The target was PtsN, a PTS IIA-like nitrogen regulatory protein from Chromatiales, or possibly one domain of it.

Target sequence: MEISDIIETKRIACNADVTSKKRVLELMSELMGHDQNDAPTSAIFDSLFERERLGSTGLGNGIAIPHGRIKQSKRPIGAFALIHDGVDFDAPDNQPVDLVFGLVVPEESTAEHLQILAQLATRLNNPVVCEQLRRCHSSSELLAVLTEAPPAQVAS

Starting minibinder, 63 residues: QNKDEDYTEVLFEEDDDYYYLVFYAYSKKTGKEEEASARYDKKKTSLANVLYIKRVLQRLIIQ

Computed backbone of the complex, before any changes:
Amino acid sequence: MEISDIIETKRIACNADVTSKKRVLELMSELMGHDQNDAPTSAIFDSLFERERLGSTGLGNGIAIPHGRIKQSKRPIGAFALIHDGVDFDAPDNQPVDLVFGLVVPEESTAEHLQILAQLATRLNNPVVCEQLRRCHSSSELLAVLTEAPPAQVAS
Amino acid sequence: QNKDEDYTEVLFEEDDDYYYLVFYAYSKKTGKEEEASARYDKKKTSLANVLYIKRVLQRLIIQ
């Protein structure tokens, strides 16, 4: 399963004006609940919130991947936001978060959950990809960067 | 949380051309085992980057 299979422009917010972690999770749940036949917004929010309570889903470098499991969907659902001003997300490097990829998966999905998280972490670990995302001005541009082949990473 | 119901591992493997992160999950509730992997081309991704992603995943799947 590819990132392009779980996200579309309708679930992407460019230049979001949210100011707290809770508001970020609310935004993600609203974006993911856009296709109302898959899962209700309230169930998505509850799942993201309960997972976040166990420990921050911030990765560092301005990135977070809030995620959870839901009973009401048979498929994974992704959403993305570029936040205008960074939000305190309790990230391990204490940097504010401006790049947020939300993910919910079916409750019985264990390996798919990890595989998708691995793909997201891999892509967002590329600093060139993150700079490209931060320069976007539309949901269509953000989608293109999220789903195009990433540039080669410099060996560390 | 659900530590008594589930068992999850992220393992590192490699061959001549690729690094792998292998995901192994077991549910004690159902007795079901699941396996998945992510494959990284050694020409495109360094060992250090793969090991960093492994650590990130281990933190993201906290119980």

The site comprised a helical stretch of the target from T110 to N125 and a neighbouring patch formed by R51, the S56–L59 loop and H67. The binder laid its strands against the helical stretch, while its own helix reached across both parts. All structures and binding outcomes here came from computation, and none was measured.

The first design, E35H, seemed in the prediction to bind about as strongly as the baseline, which was the starting sequence. Both glutamate and histidine at this third-strand position only grazed target A111, so the lost charge probably mattered little. The mutation was not kept.

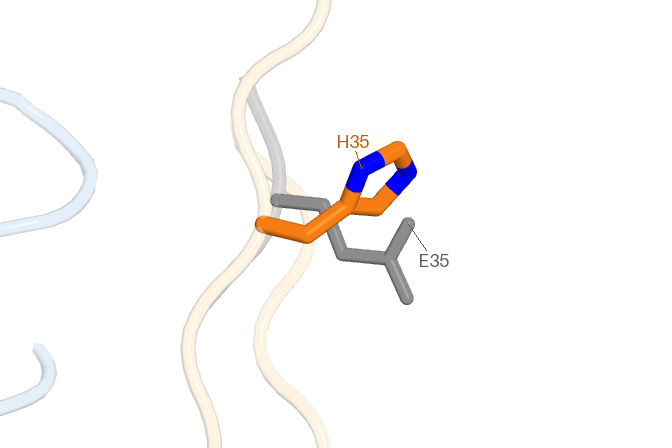
E35H, with no target residue near enough to draw; close-ups show the old side chain in gray, the new one in orange and target residues in blue. In every panel, a dashed line is a polar contact in that particular model; the text counts only contacts that most of the models share.

There was reason to expect that F23Y/K44Q/L60I made binding weaker. Y23 still lay against target L114 and A118, but brought a hydroxyl to a nonpolar patch, and Q44 remained peripheral. In the binder's helix, I60 kept the backbone hydrogen bonds to target R51 and H67 while trading contact with T57 for L117. No single mutation could be blamed.

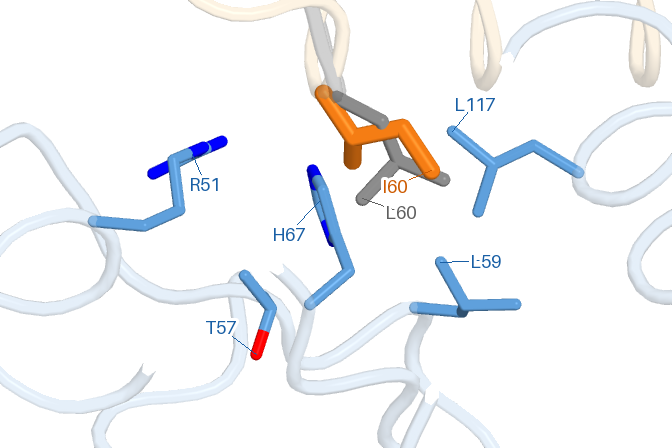
L60I among target R51, T57, L59, H67 and L117.

The binder with A25P was predicted to match the baseline. In the second strand, alanine had rested on target T110, whereas proline met A111 and L114, and binder L57 also reached target A121. This looked like an even exchange of small contacts, and alanine stayed.

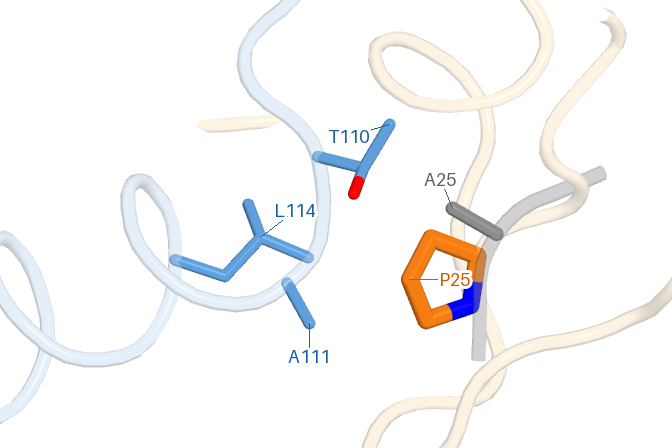
A25P beside target T110, A111 and L114.

With S37T, binding was expected to stay level with the baseline. This third-strand residue bonded to target Q115 through its backbone, which threonine could do as well as serine. Binder E34 gained contact with target T110, but the design was not adopted.

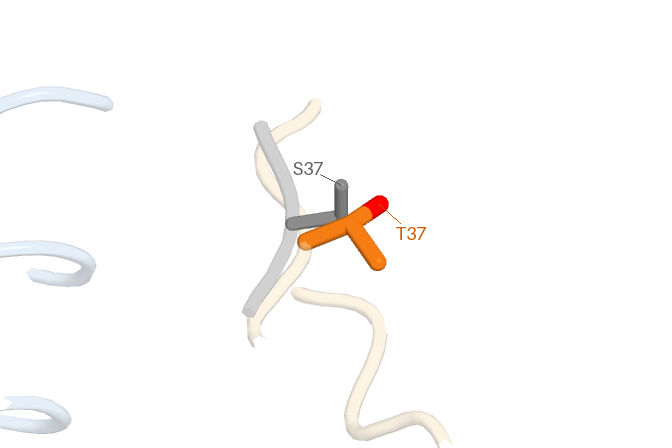
S37T, with no target residue close enough to be drawn.

The N49D variant appeared in the model to bind more strongly than the baseline. Residue 49, in the binder's helix, only brushed target N125 as either amide or acid, so its contacts did not explain the gain. N49D became the baseline.

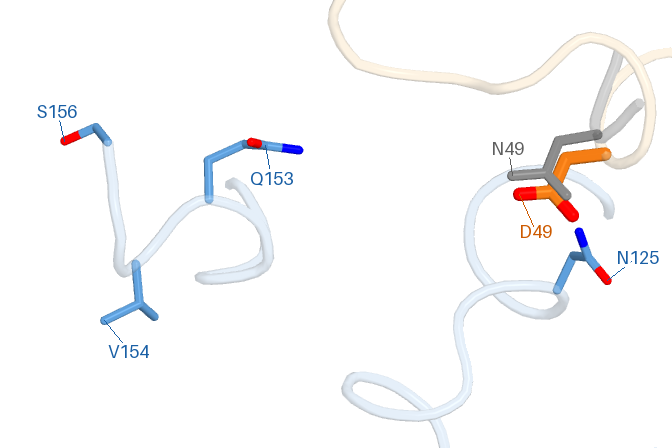
N49D with target N125, Q153, V154 and S156.

T8I/A38E/D49N was expected to make binding neither stronger nor weaker. In the first strand, I8 added target T110 to its contact with L114, and in the third, E38 reached A118 and Q119, where alanine had scarcely met A118. Binder E34 lost its hydrogen bond to target T110. The added packing may have offset that loss and the reversal at 49. The baseline kept D49.

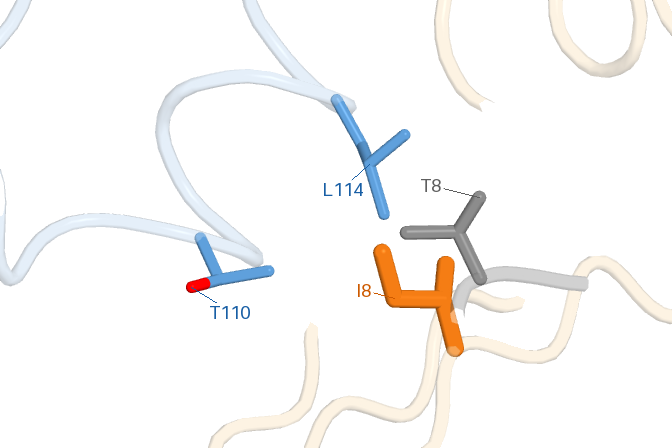
T8I next to target T110 and L114.

The binder with I53F/R59L/L60G was predicted to fall far short of the baseline, and it could not be placed reliably on the target. I53 had lain against target T122, R59 had hydrogen-bonded to the backbone of S56 and G58, and L60 had nestled among T57, L59 and H67. Leucine lacks arginine's side-chain donors, and glycine both removes packing and destabilizes helices, so several causes were plausible.

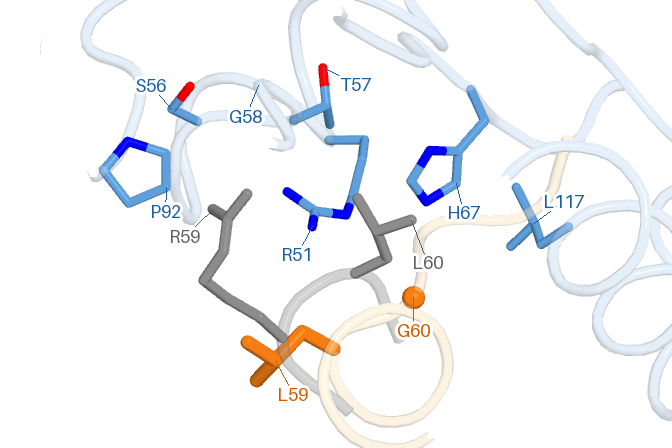
R59L and L60G, laid onto the earlier design's pose, with target R51, S56, T57, G58, H67, P92 and L117.

With E34Q, binding was expected to decrease relative to the baseline. Glutamate in the third strand had hydrogen-bonded to target T110 and the backbone of A111. Glutamine kept the backbone bond and leaned against A111, but lost the bond to T110, which may have accounted for the decline in this setting.

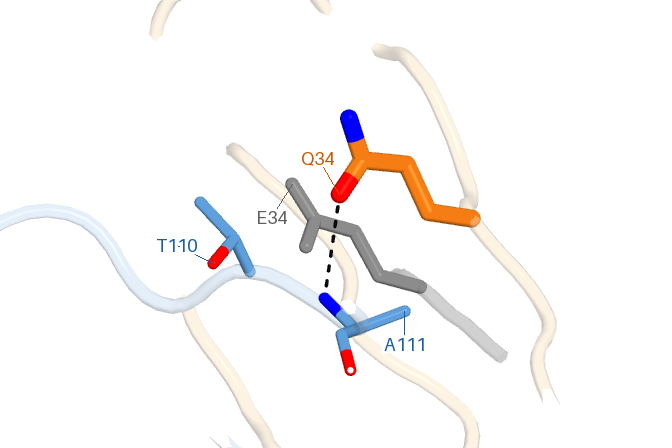
E34Q beside target T110 and A111.

The K29P/E34V/Y40R variant seemed in the prediction to bind far less strongly, and no dependable arrangement of the complex emerged. Binder K29 had sat in a loop just within reach of target E107. Valine could not reproduce the side-chain hydrogen bonds of E34, and arginine replaced the Y40 ring, which had both covered and hydrogen-bonded to target T122. Their separate costs were unknown.

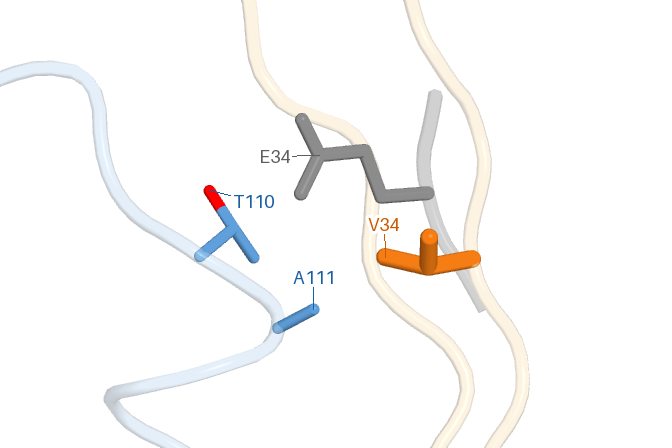
E34V with target T110 and A111.

There was reason to expect that K44T weakened binding. Lysine and threonine in this binder loop both made only glancing contact with target Q153, which explained little. Binder A25 lost contact with target T110, hinting at an indirect effect.

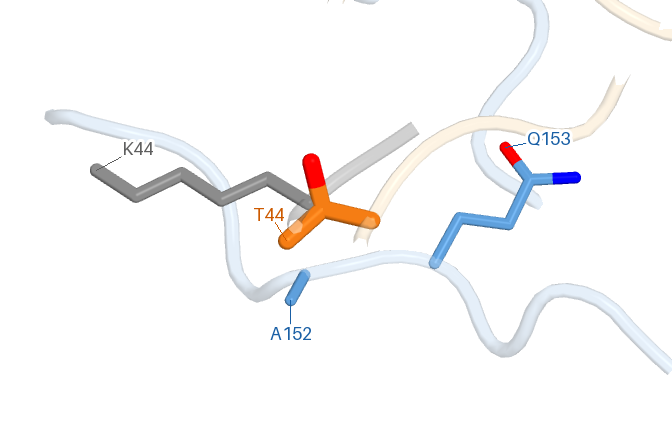
K44T near target A152 and Q153.

The binder with A25L/Y40F/I53N was predicted to underperform the baseline. L25 added target L114 to its contact with T110, and N53 replaced packing against T122 with a hydrogen bond. F40, lacking the hydroxyl, lost its own bond to T122 and nearly all contact with it. Binder T8, F23 and S37 also lost their links to target L114, A118 and Q115, respectively, suggesting that the sheet sat less snugly.

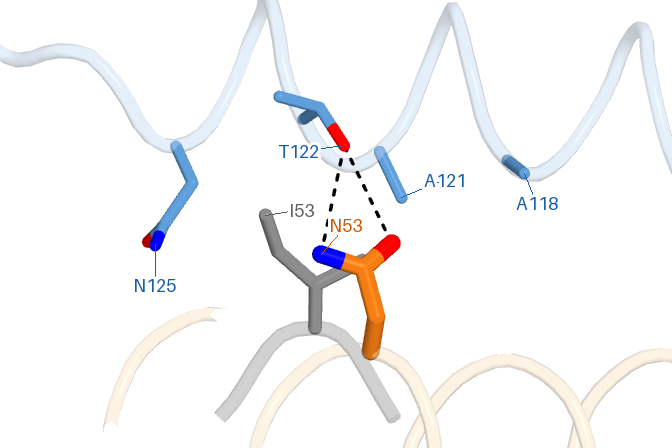
I53N facing target A118, A121, T122 and N125.

With A36I, binding was expected to decrease. Alanine in the third strand had fitted against target Q115, and isoleucine touched A111 as well, but the binder shifted. Although its I53 gained target N125, T8 left L114, and E34 lost its hydrogen bonds to T110 and A111. The branched side chain was probably too bulky for the gap.

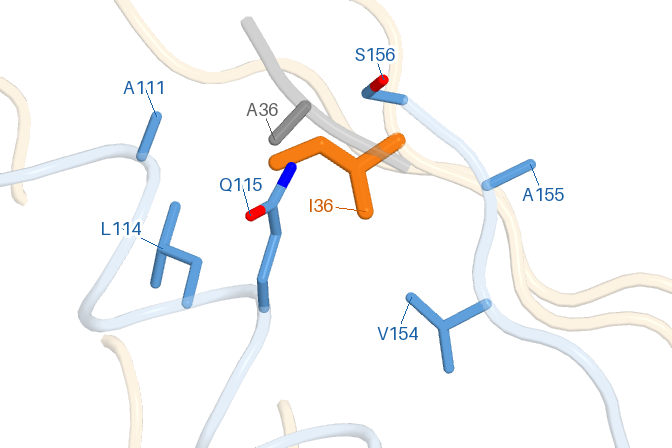
A36I with target A111, L114, Q115 and V154–S156.

The A36D/I53L/L57K variant appeared in the model to bind far less strongly, with no trustworthy placement on the target. It put a charge at the close-fitting position 36, reshaped the side chain facing target T122, and introduced lysine where binder L57 had met target L117 and A118. Burying charges is costly and offered a likely, though unisolated, explanation.

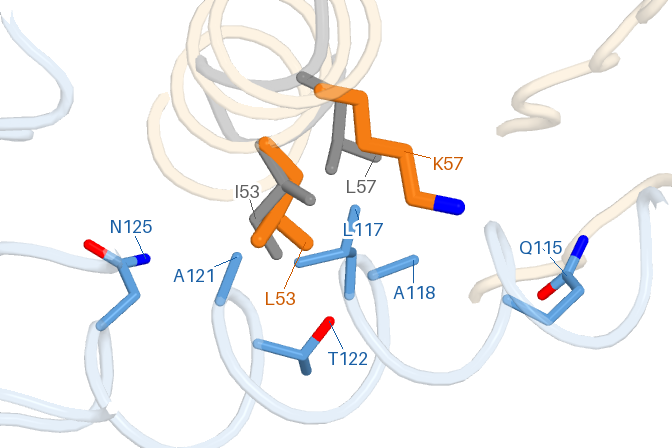
I53L and L57K with target Q115, L117, A118, A121, T122 and N125.

F23H/K29H/I53M was expected to make binding much weaker, and the binder's position was again uncertain. Binder F23 had covered target L114, Q115 and A118, a largely nonpolar surface that the smaller, more polar histidine might suit poorly. The accompanying changes near target E107 and T122 could also have contributed.

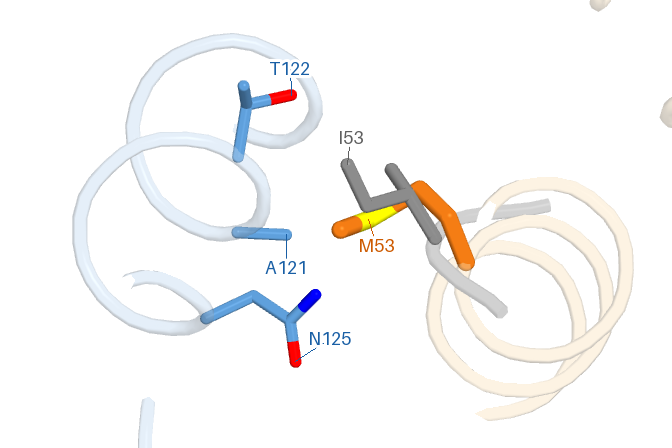
I53M beside target A121, T122 and N125.

The binder with E34Q/A38Q/L57V was predicted to outbind the baseline. Q34 kept the hydrogen bond to the backbone of target A111 and rested against T110 instead of bonding to it. Q38 skimmed target Q115, A118 and Q119, while the shorter V57 kept A118 and gave up L117. Since E34Q alone had been unfavorable, the gain presumably came from the other mutations or the combination, though the contacts did not show how. All three joined N49D in the baseline.

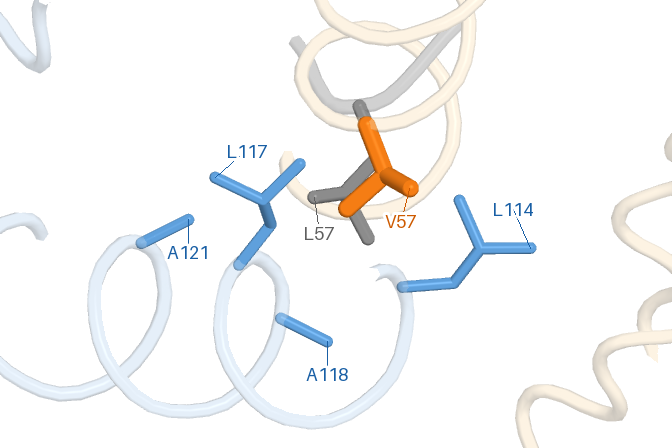
L57V among target L114, L117, A118 and A121.

With A36F, binding was expected to fall far below the baseline. Phenylalanine met the same target residues as alanine, A111 and Q115, so its extra volume found no new partner. As with isoleucine, crowding between the binder's sheet and the target's helix was a reasonable inference.

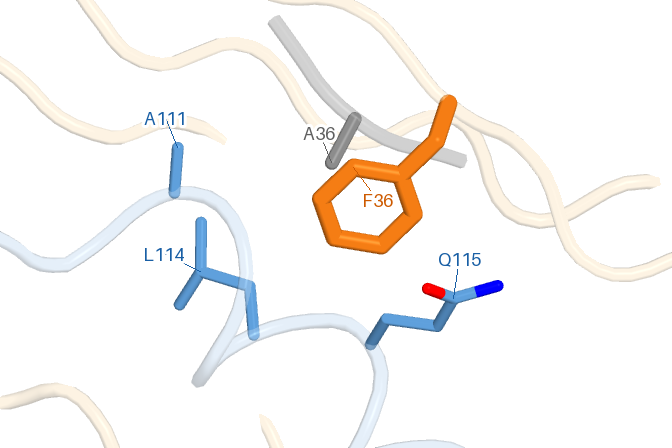
A36F against target A111, L114 and Q115.

The I62P variant seemed in the prediction to bind more strongly than the baseline. Isoleucine in the loop after the binder's helix had made no consistent target contact, and proline only grazed target R51. Elsewhere, binder I53 gained target N125, V57 gained L114 and I61 gained L117. Proline restricts the backbone and may have helped seat these neighbours. The mutation was kept.

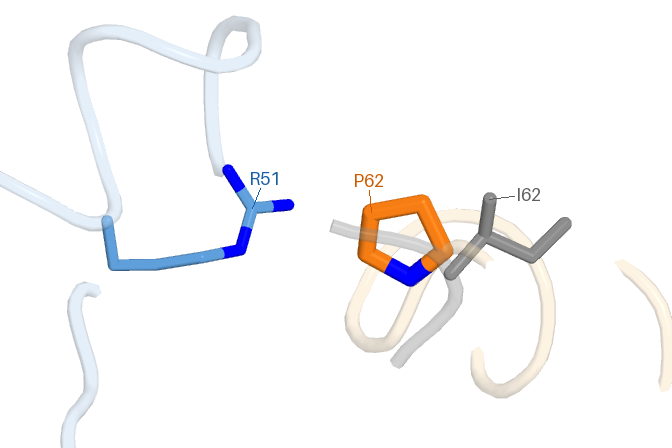
I62P near target R51.

The best design overall carried E34Q/A38Q/N49D/L57V/I62P and was predicted to bind far better than the starting sequence, with a confidently modelled interface.

Final sequence: QNKDEDYTEVLFEEDDDYYYLVFYAYSKKTGKEQEASQRYDKKKTSLADVLYIKRVVQRLIPQ

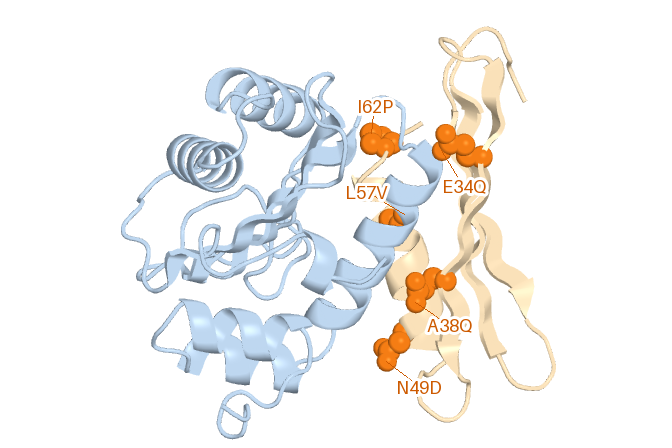
The whole final complex, with the target in pale blue, the binder in pale orange and side chains that differ from the start as orange spheres.

Taken together, the predictions favored a nonpolar binder surface over target L114, L117, A118 and A121, supplied by aromatic F23 and aliphatic I53, V57, L60 and I61. Polar contacts surrounded it in the final model. Binder Q34 hydrogen-bonded to target T110 and the backbone of E108, T110 and A111, K29 formed a salt bridge with E107, and the hydroxyl-bearing Y40 bonded to T122. Binder Y52 and R59 engaged the backbone of the target's S56–L59 loop, while the binder's own backbone bonded to Q115 at position 37 and to R51 and H67 at 60.

The clearest single-position preferences were for small alanine at 36, aspartate at 49, proline at 62 and lysine over threonine at 44. Positions 25, 35 and 37 tolerated the single mutations tried, and glutamine at 34 was favored only alongside A38Q/L57V. The predictions argued against bulk at 36 and, less certainly because those mutations came in groups, against polar or charged side chains at 23, 53 and 57, other replacements of I53 or L60, and removal of the hydrogen-bonding groups at 34, 40 and 59.